A lone tyrosine stood out at this site, the only aromatic residue on a patch of helix and strand otherwise rich in charged and aliphatic side chains. The target was a plasmid stabilization protein from Reichenbachiella, and the binder was a 126-residue nanobody.

Target sequence: MAYAVEITKAAEEDIRDAYLFYTEQNNGLGHAFEVRLQQAIDSIHTFPFKSQTRFEQTRIIYLKKFPYGVHFRIDKSNSTILIVAVFHTSRDSDLWTTR

Starting nanobody: QVQLVESGGGLVQAGGSLRLSCAASGRTLPDFAMGWFRQAPGKEREIVGAISRNGPSIYYADSVRGRVTISRDYAQNTVYLQMNSLKPEDTAVYYCAAYDYPSTFRFGYPGDYYYWGQGTQVTVSS

Computed backbone of the complex, before any changes:
């Protein structure tokens, strides 16, 4: 049974911020970022349990070519994968728990 | 060239359900990320939910999470918004919108959507 992938408002804002950051540097870089993000999310959708939990039921998958991680949780009872953050890898890990 | 037509709006009692439809013409659904927005009188247009172009990704606003479901029917070239447990606060004009950029994870910003329907009124009585 396939899991639905849902994205929180906070994660959508993270994505928008990253997209704007890259687009301001190069017209095509924002697009390239989104392609890699889609690939990471497709990997999560296909193999949701492959990654180990890092903390408090949260798992992380990293993008190729871009220094960002996709933070997600799996809700087995509702068959839902919830994307809770998309953070630059240099972000202070103490801030990850605010999501 | 691309037209979006909403249907399914109407008057419904609180606690009821309603299914909105958005039929696309001119291009097929795999070409688009699709979003549902709503605007209540005197308020800014806000995201209700969205579905990514070709992937499984779905976004729902916190105010409707757990009460709405977005789905698509590629054969009918149509996107649906099933709304359950409706509240008077859900009263608004609902708009279907589409974005044809290859990646679709910017769901909540109306300025990213190029194509808009004319809207369908949903009224939830108490």
């Amino acid at each position: 049974m396939a899991y639905a992938v849902e994205i929180t408002k906070a994660a959508e804002e993270d994505i928008r911020d990253a997209y704007l950051f890259y687009t301001e540097q190069n017209n095509g870089l924002g697009h390239a970022f989104e392609v890699r993000l889609q690939q990471a999310i497709d990997s999560i959708h296909t193999f949701p349990f492959k990654s180990q939990t890092r903390f408090e039921q949260t798992r992380i998958i990293y993008l190729k070519k871009f220094p960002y991680g996709v933070h997600f949780r799996i809700d087995k009872s509702n068959s839902t994968i919830l994307i809770v953050a998309v953070f630059h890898t240099s972000r202070d890990s103490d801030l990850w728990t605010t999501r | 060239q691309v037209q979006l037509v909403e249907s399914g709006g109407g008057l419904v009692q609180a606690g009821g359900s309603l299914r909105l439809s958005c039929a696309a013409s001119g291009r097929t659904l795999p070409d688009f990320a699709m979003g549902w927005f709503r605007q209540a009188p005197g308020k800014e247009r806000e995201i209700v939910g969205a579905i990514s172009r070709n992937g499984p990704s779905i976004y729902y606003a916190d105010s409707v999470r757990g009460r709405v479901t977005i789905s698509r029917d590629y054969a009918q070239n149509t996107v649906y918004l099933q709304m359950n447990s409706l509240k008077p606060e859900d009263t608004a004009v609902y708009y279907c919108a589409a974005y044809d950029y290859p990646s679709t994870f910017r769901f909540g910003y109306p300025g990213d959507y190029y194509y808009w329907g004319q809207g369908t009124q949903v009224t939830v009585s108490s």

All structures and binding effects here were computed, so none should be taken as an experimental finding. Numbering runs sequentially along each chain, without an antibody scheme. Every mutation was in the binder, and each mutant was compared with the parent sequence, meaning the best design up to then. The starting nanobody had no reliably modelled pose.

## Mutant 1

I58T in CDR2 with Y109R in CDR3 was predicted to be unfavorable for binding. Neither parent nor mutant docked convincingly, so no contacts could explain the difference.

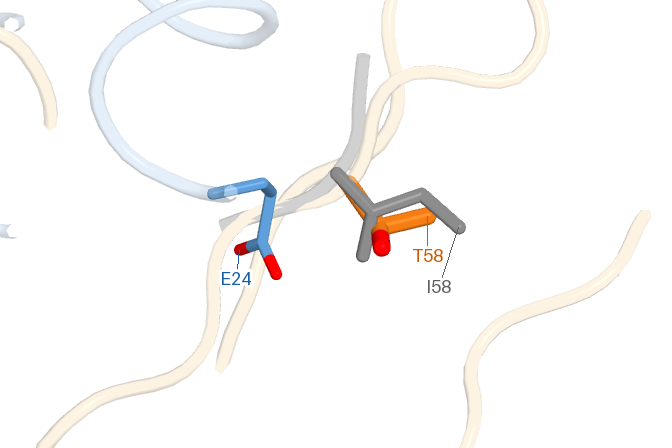
I58T near target E24, with the old binder overlaid on the new pose; close-ups show old side chains gray, new ones orange and target residues blue. Throughout, dashed lines are the polar contacts of just the one model drawn; the text follows the consensus of the predictions, so the two can differ.

## Mutant 2

Predicted binding under P56L and Y59K was impaired. These CDR2 changes removed a rigid proline and an aromatic ring, but the pose remained uncertain and the cause unclear.

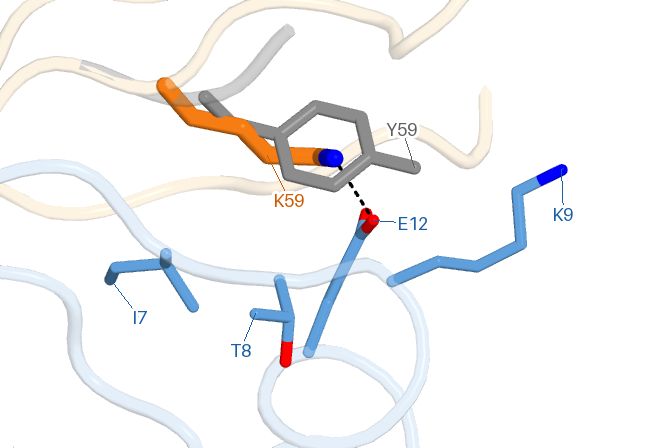
Y59K with target I7, T8, K9 and E12.

## Mutant 3

Carrying P56K and F107L, the binder formed a weaker predicted interaction than the parent sequence. A new charge in CDR2 and a smaller hydrophobe in CDR3 still gave no dependable pose to interpret.

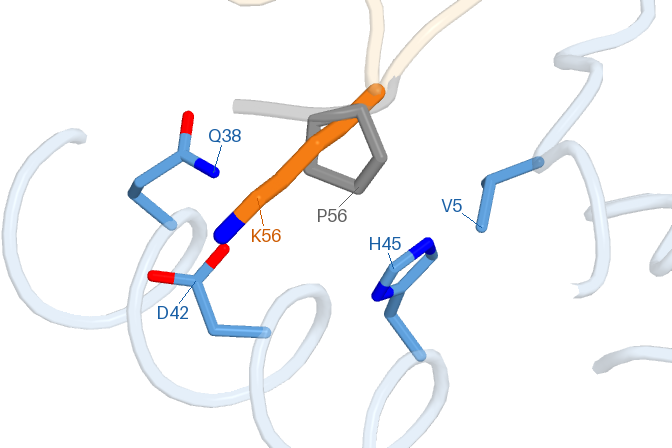
P56K with target V5, Q38, D42 and H45.

## Mutant 4

With Y101K and F107N, the binder was predicted to grip worse. Two CDR3 aromatics became polar, again without a trustworthy pose, and the starting sequence remained the parent.

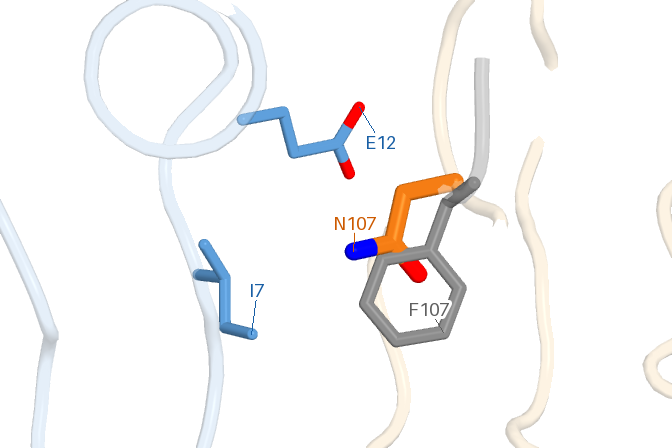
F107N with target I7 and E12.

## Mutant 5

Due to I58T, R106L and Y109R, the predicted interaction was reinforced, and this became the parent sequence. A defined pose emerged. Binder T58 paired backbone to backbone with target V5 and I7, as neighboring strands do, while L106 packed against target E12, I15 and R16. Binder R109 sat near target R16, a potentially repulsive pairing.

Mutant 1 differed only in lacking R106L, so the leucine made the difference in this background. It probably suited I15 and the aliphatic stem of R16 better than another positive charge did.

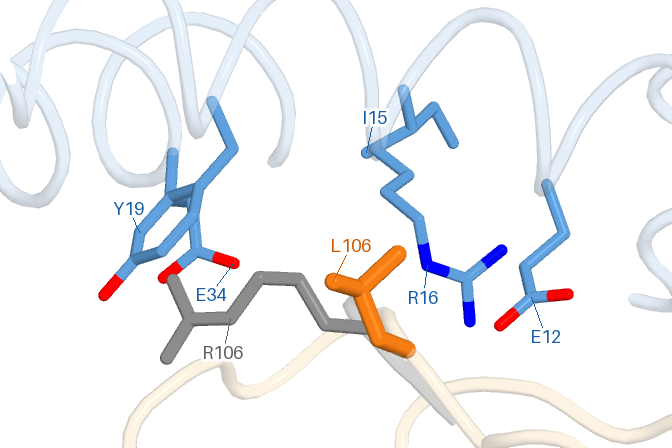
R106L with target E12, I15, R16, Y19 and E34.

## Mutant 6

T104Y with L106W was unfavorable in the model. Binder T104 had made a backbone hydrogen bond to target E34, and L106 had rested on the helix around I15. The mutant had no reliable pose, perhaps because one or both rings were too bulky.

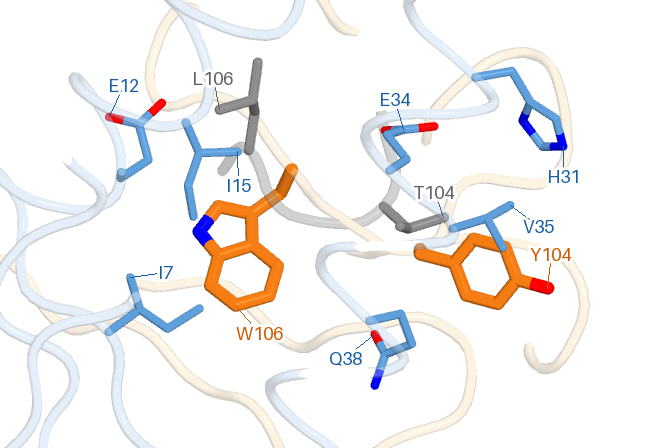
L106W and T104Y with target I7, E12, I15, E34 and Q38.

## Mutant 7

Predicted binding under F105E and L106D was severely impaired, and the pose became uncertain. Binder F105 had nestled among target I15, E34, L37, Q38 and I41, with L106 alongside. Carboxylates here would likely be costly to bury and repelled by target E12 and E34.

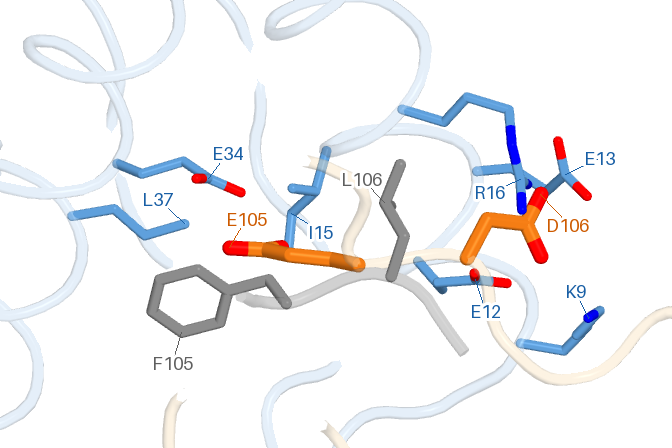
F105E and L106D overlaid on the earlier pose, with target E12, I15, R16, E34 and L37.

## Mutant 8

Carrying S57D and Y59K, the binder formed a far weaker predicted interaction and no longer docked clearly. Binder S57 had touched target I7, and Y59 had lain against T8 and K9. An acid beside isoleucine or a lysine beside lysine could each have hurt.

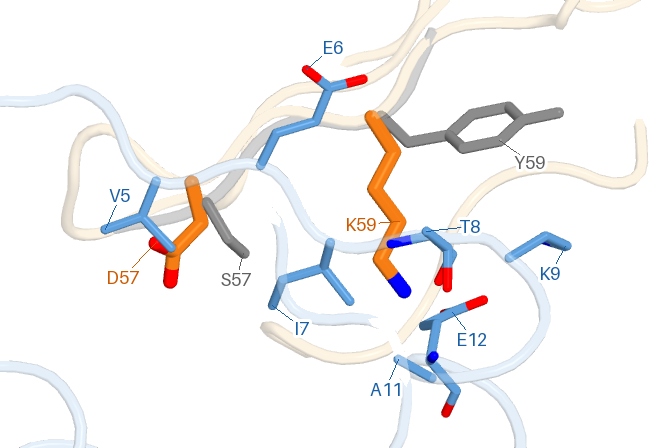
Y59K and S57D overlaid on the earlier pose, with target V5, I7, T8 and K9.

## Mutant 9

With S57G, Y59W and S103G, the modelled grip was worse and the pose unresolved. Besides altering the CDR2 contacts, this removed the binder S103 side chain, which had touched target Y19 and hydrogen-bonded to E34. The glycines may also have loosened the loops.

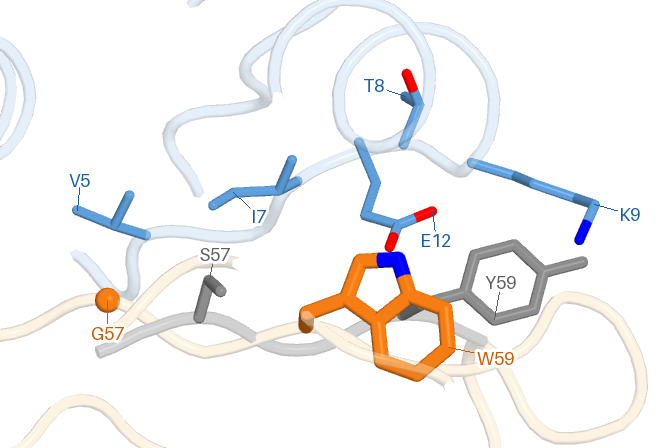
Y59W and S57G with target V5, I7, T8, K9 and E12.

## Mutant 10

Due to P56R and G108S, the predicted interaction was reinforced, and both were carried forward. Binder P56 had only grazed target V5 and Q38, whereas R56 packed against Q38 and formed a salt bridge with D42. S108 kept the backbone hydrogen bond to target E12 and added one through its hydroxyl.

Elsewhere, binder N54 gained a hydrogen bond to target Q38 and R109 a salt bridge to E13, while F107 lost its packing on E12. Both mutations plausibly complemented the site's acids, though neither was tested alone.

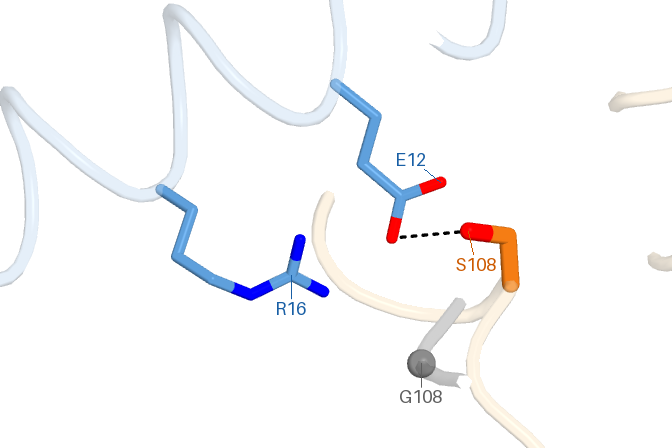
G108S with target E12 and R16.

## Mutant 11

S57G with T104Y and L106V was predicted to be strongly unfavorable, leaving no dependable pose. Binder L106 had been packing against target I15, R16 and Y19, and a shorter valine may not have reached them. The other two mutations had also appeared in losing mutants, so blame could not be assigned.

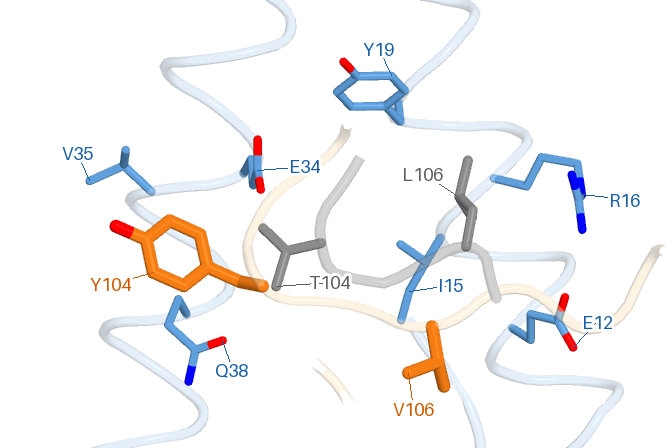
T104Y and L106V with target I15, R16, Y19, E34 and Q38.

## Mutant 12

Predicted binding under T104Q and P110I was improved, giving a new parent sequence. Binder Q104 kept the backbone hydrogen bond to target E34, and position 110 made no steady contact before or after.

Binder Y101 picked up packing on target Y19 and S108 a backbone hydrogen bond to K9, while N54 lost its bond to Q38. The benefit may have come indirectly, through the shape of CDR3.

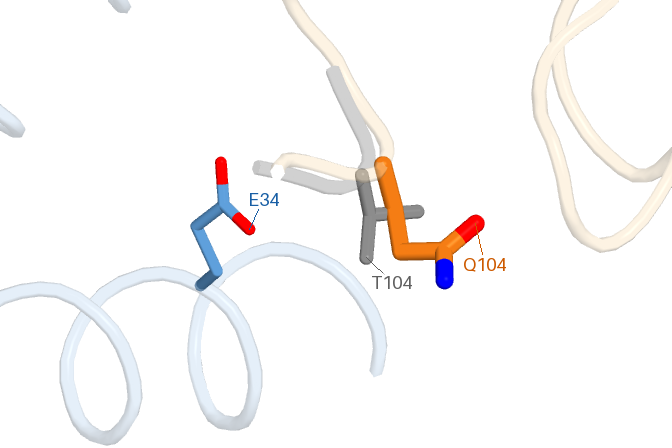
T104Q with target E34.

## Mutant 13

Carrying Y59D and L106R, the binder formed a far weaker predicted interaction, without a settled pose. It gave up the ring lying on target T8 and K9 and restored the original arginine where leucine had covered I15, R16 and Y19. That fit the lesson of mutant 5, although Y59D could have contributed.

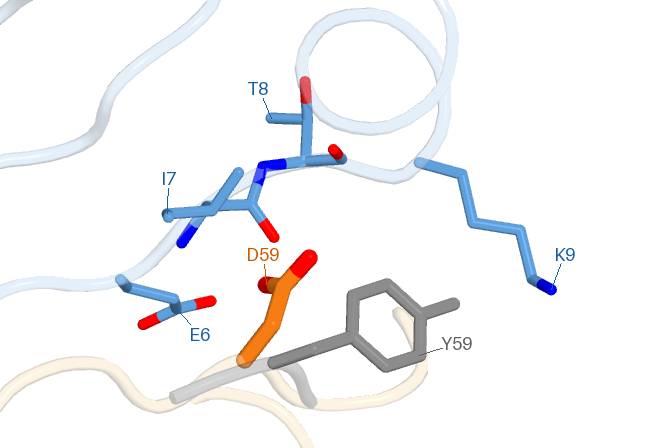
Y59D overlaid on the earlier pose, with target E6, I7, T8 and K9.

## Mutant 14

With S57Y and Y99L, the binder was predicted to grip better, and both joined the parent sequence. Binder S57 had touched only target I7, but Y57 covered V5, I7 and I41 and hydrogen-bonded to Q38. Binder N54 regained its bond to Q38, while Y101 left Y19.

Position 99 had no steady contact either way. Tyrosine filling a hydrophobic patch with a polar rim was therefore the likelier explanation, though it was never isolated.

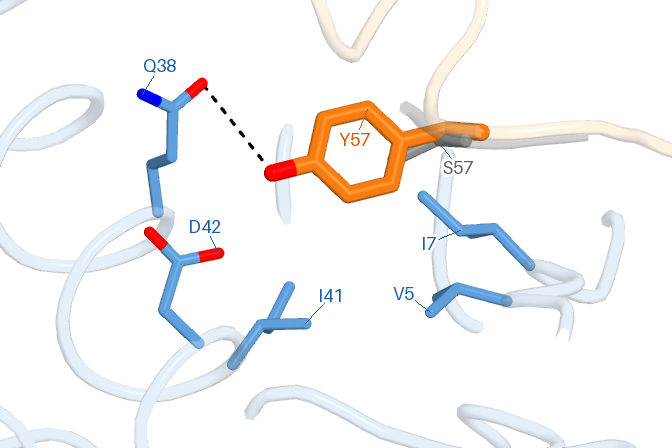
S57Y with target V5, I7, Q38, I41 and D42.

## Mutant 15

After F32Y and F107I, the predicted interaction was essentially undisturbed, and the parent sequence stayed. Position 32 in CDR1 still made no steady contact, and I107 kept the backbone hydrogen bond to target E12, which needed no ring. Binder Y57 gained packing on target Q38, while the N54 and Q104 hydrogen bonds dropped out.

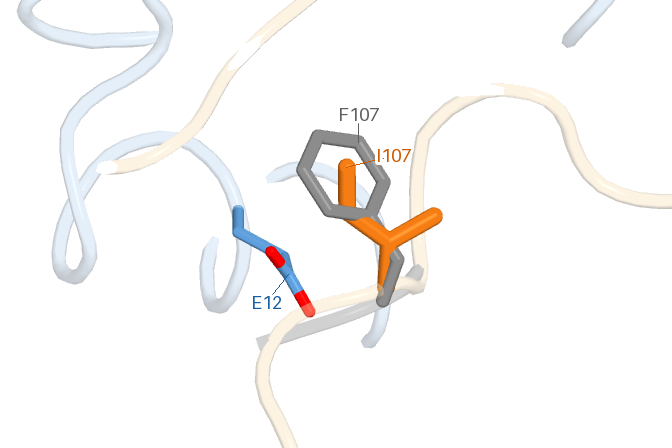
F107I with target E12.

## Mutant 16

Y59N with F105S was strongly unfavorable in the model. Binder F105 had spanned target I7, I15, E34, L37, Q38 and I41, whereas serine only touched I15 and hydrogen-bonded to E34. N59 traded packing on target T8 and K9 for a hydrogen bond to the I7 backbone.

Binder N54 and S108 also lost their bonds to target Q38 and K9, respectively. The new polar contacts apparently could not replace aromatic packing.

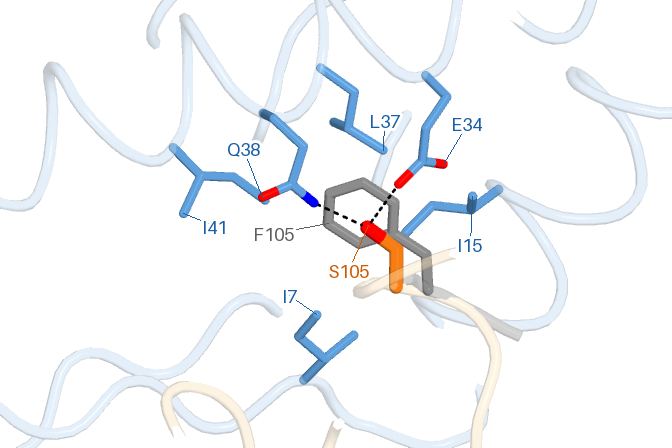
F105S with target I7, I15, E34, L37, Q38 and I41.

## Mutant 17

Predicted binding under Q104H and F105K was severely impaired. Binder H104 lost the backbone bond to target E34 and leaned on L20, while K105 left the hydrophobic pocket and merely brushed E12. Binder L106 slid from target I15 and Y19 toward E12. The loop seemed to have shifted without its phenylalanine anchor, despite some new packing elsewhere.

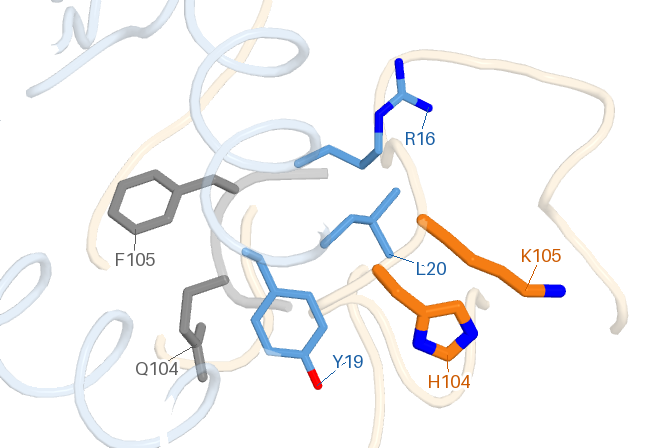
F105K and Q104H with target R16, Y19 and L20, the old binder overlaid on the new pose.

## Mutant 18

Carrying Y57P and R109Q, the binder formed a far weaker predicted interaction. P57 touched target V5, E6 and I7 but lost I41 and the hydrogen bond to Q38. Q109 gave up the salt bridge to target E13 and only grazed E12 and R16.

Binder R56 made new contacts, while F105 lost target I7. Any relief from repulsion by target R16 was apparently outweighed.

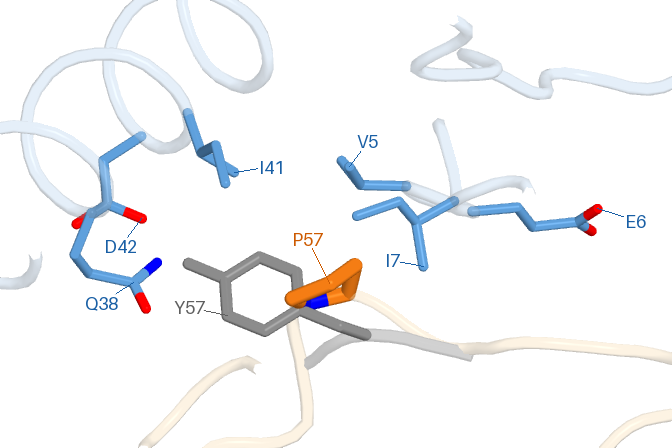
Y57P with target V5, E6, I7, Q38, I41 and D42.

## What the predictions favored

Mutant 14 was the best design, with a confident interface and far better predicted binding than the start. It carried P56R, S57Y, I58T, Y99L, T104Q, R106L, G108S, Y109R and P110I.

Final sequence: QVQLVESGGGLVQAGGSLRLSCAASGRTLPDFAMGWFRQAPGKEREIVGAISRNGRYTYYADSVRGRVTISRDYAQNTVYLQMNSLKPEDTAVYYCAALDYPSQFLFSRIGDYYYWGQGTQVTVSS

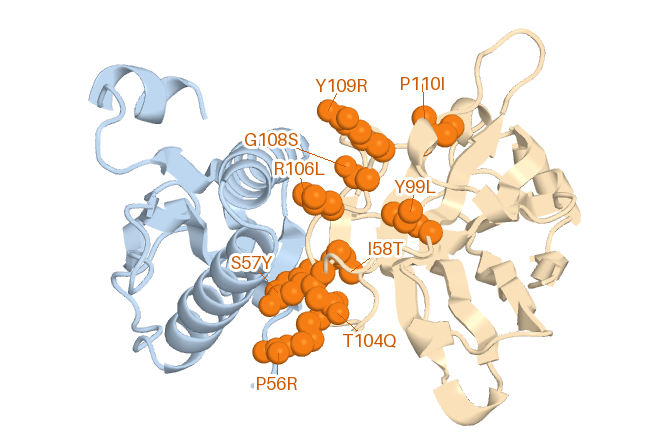
The final complex, with the target pale blue, the binder pale orange and side chains differing from the start as orange spheres.

The predictions favored a hydrophobic center: binder F105 in the pocket lined by target I7, I15, L37 and I41, L106 against I15, R16 and Y19, and Y57 over V5, I7 and I41. Beside it, T58 paired with the target strand and Y59 lay on T8 and K9.

Around the rim they favored complementary polar groups. Binder R56, R109 and framework R65 met target D42, E13 and E6, respectively, and D112 met R16. Small hydroxyl side chains at 103 and 108 bonded to target E34 and E12. Position 107 bonded through its backbone and tolerated isoleucine.

The changes to avoid, mostly judged in combinations, were charged or small polar residues at 105, departures from leucine at 106 or tyrosine at 59, aromatic rings at 104, and glycine, aspartate or proline at 57.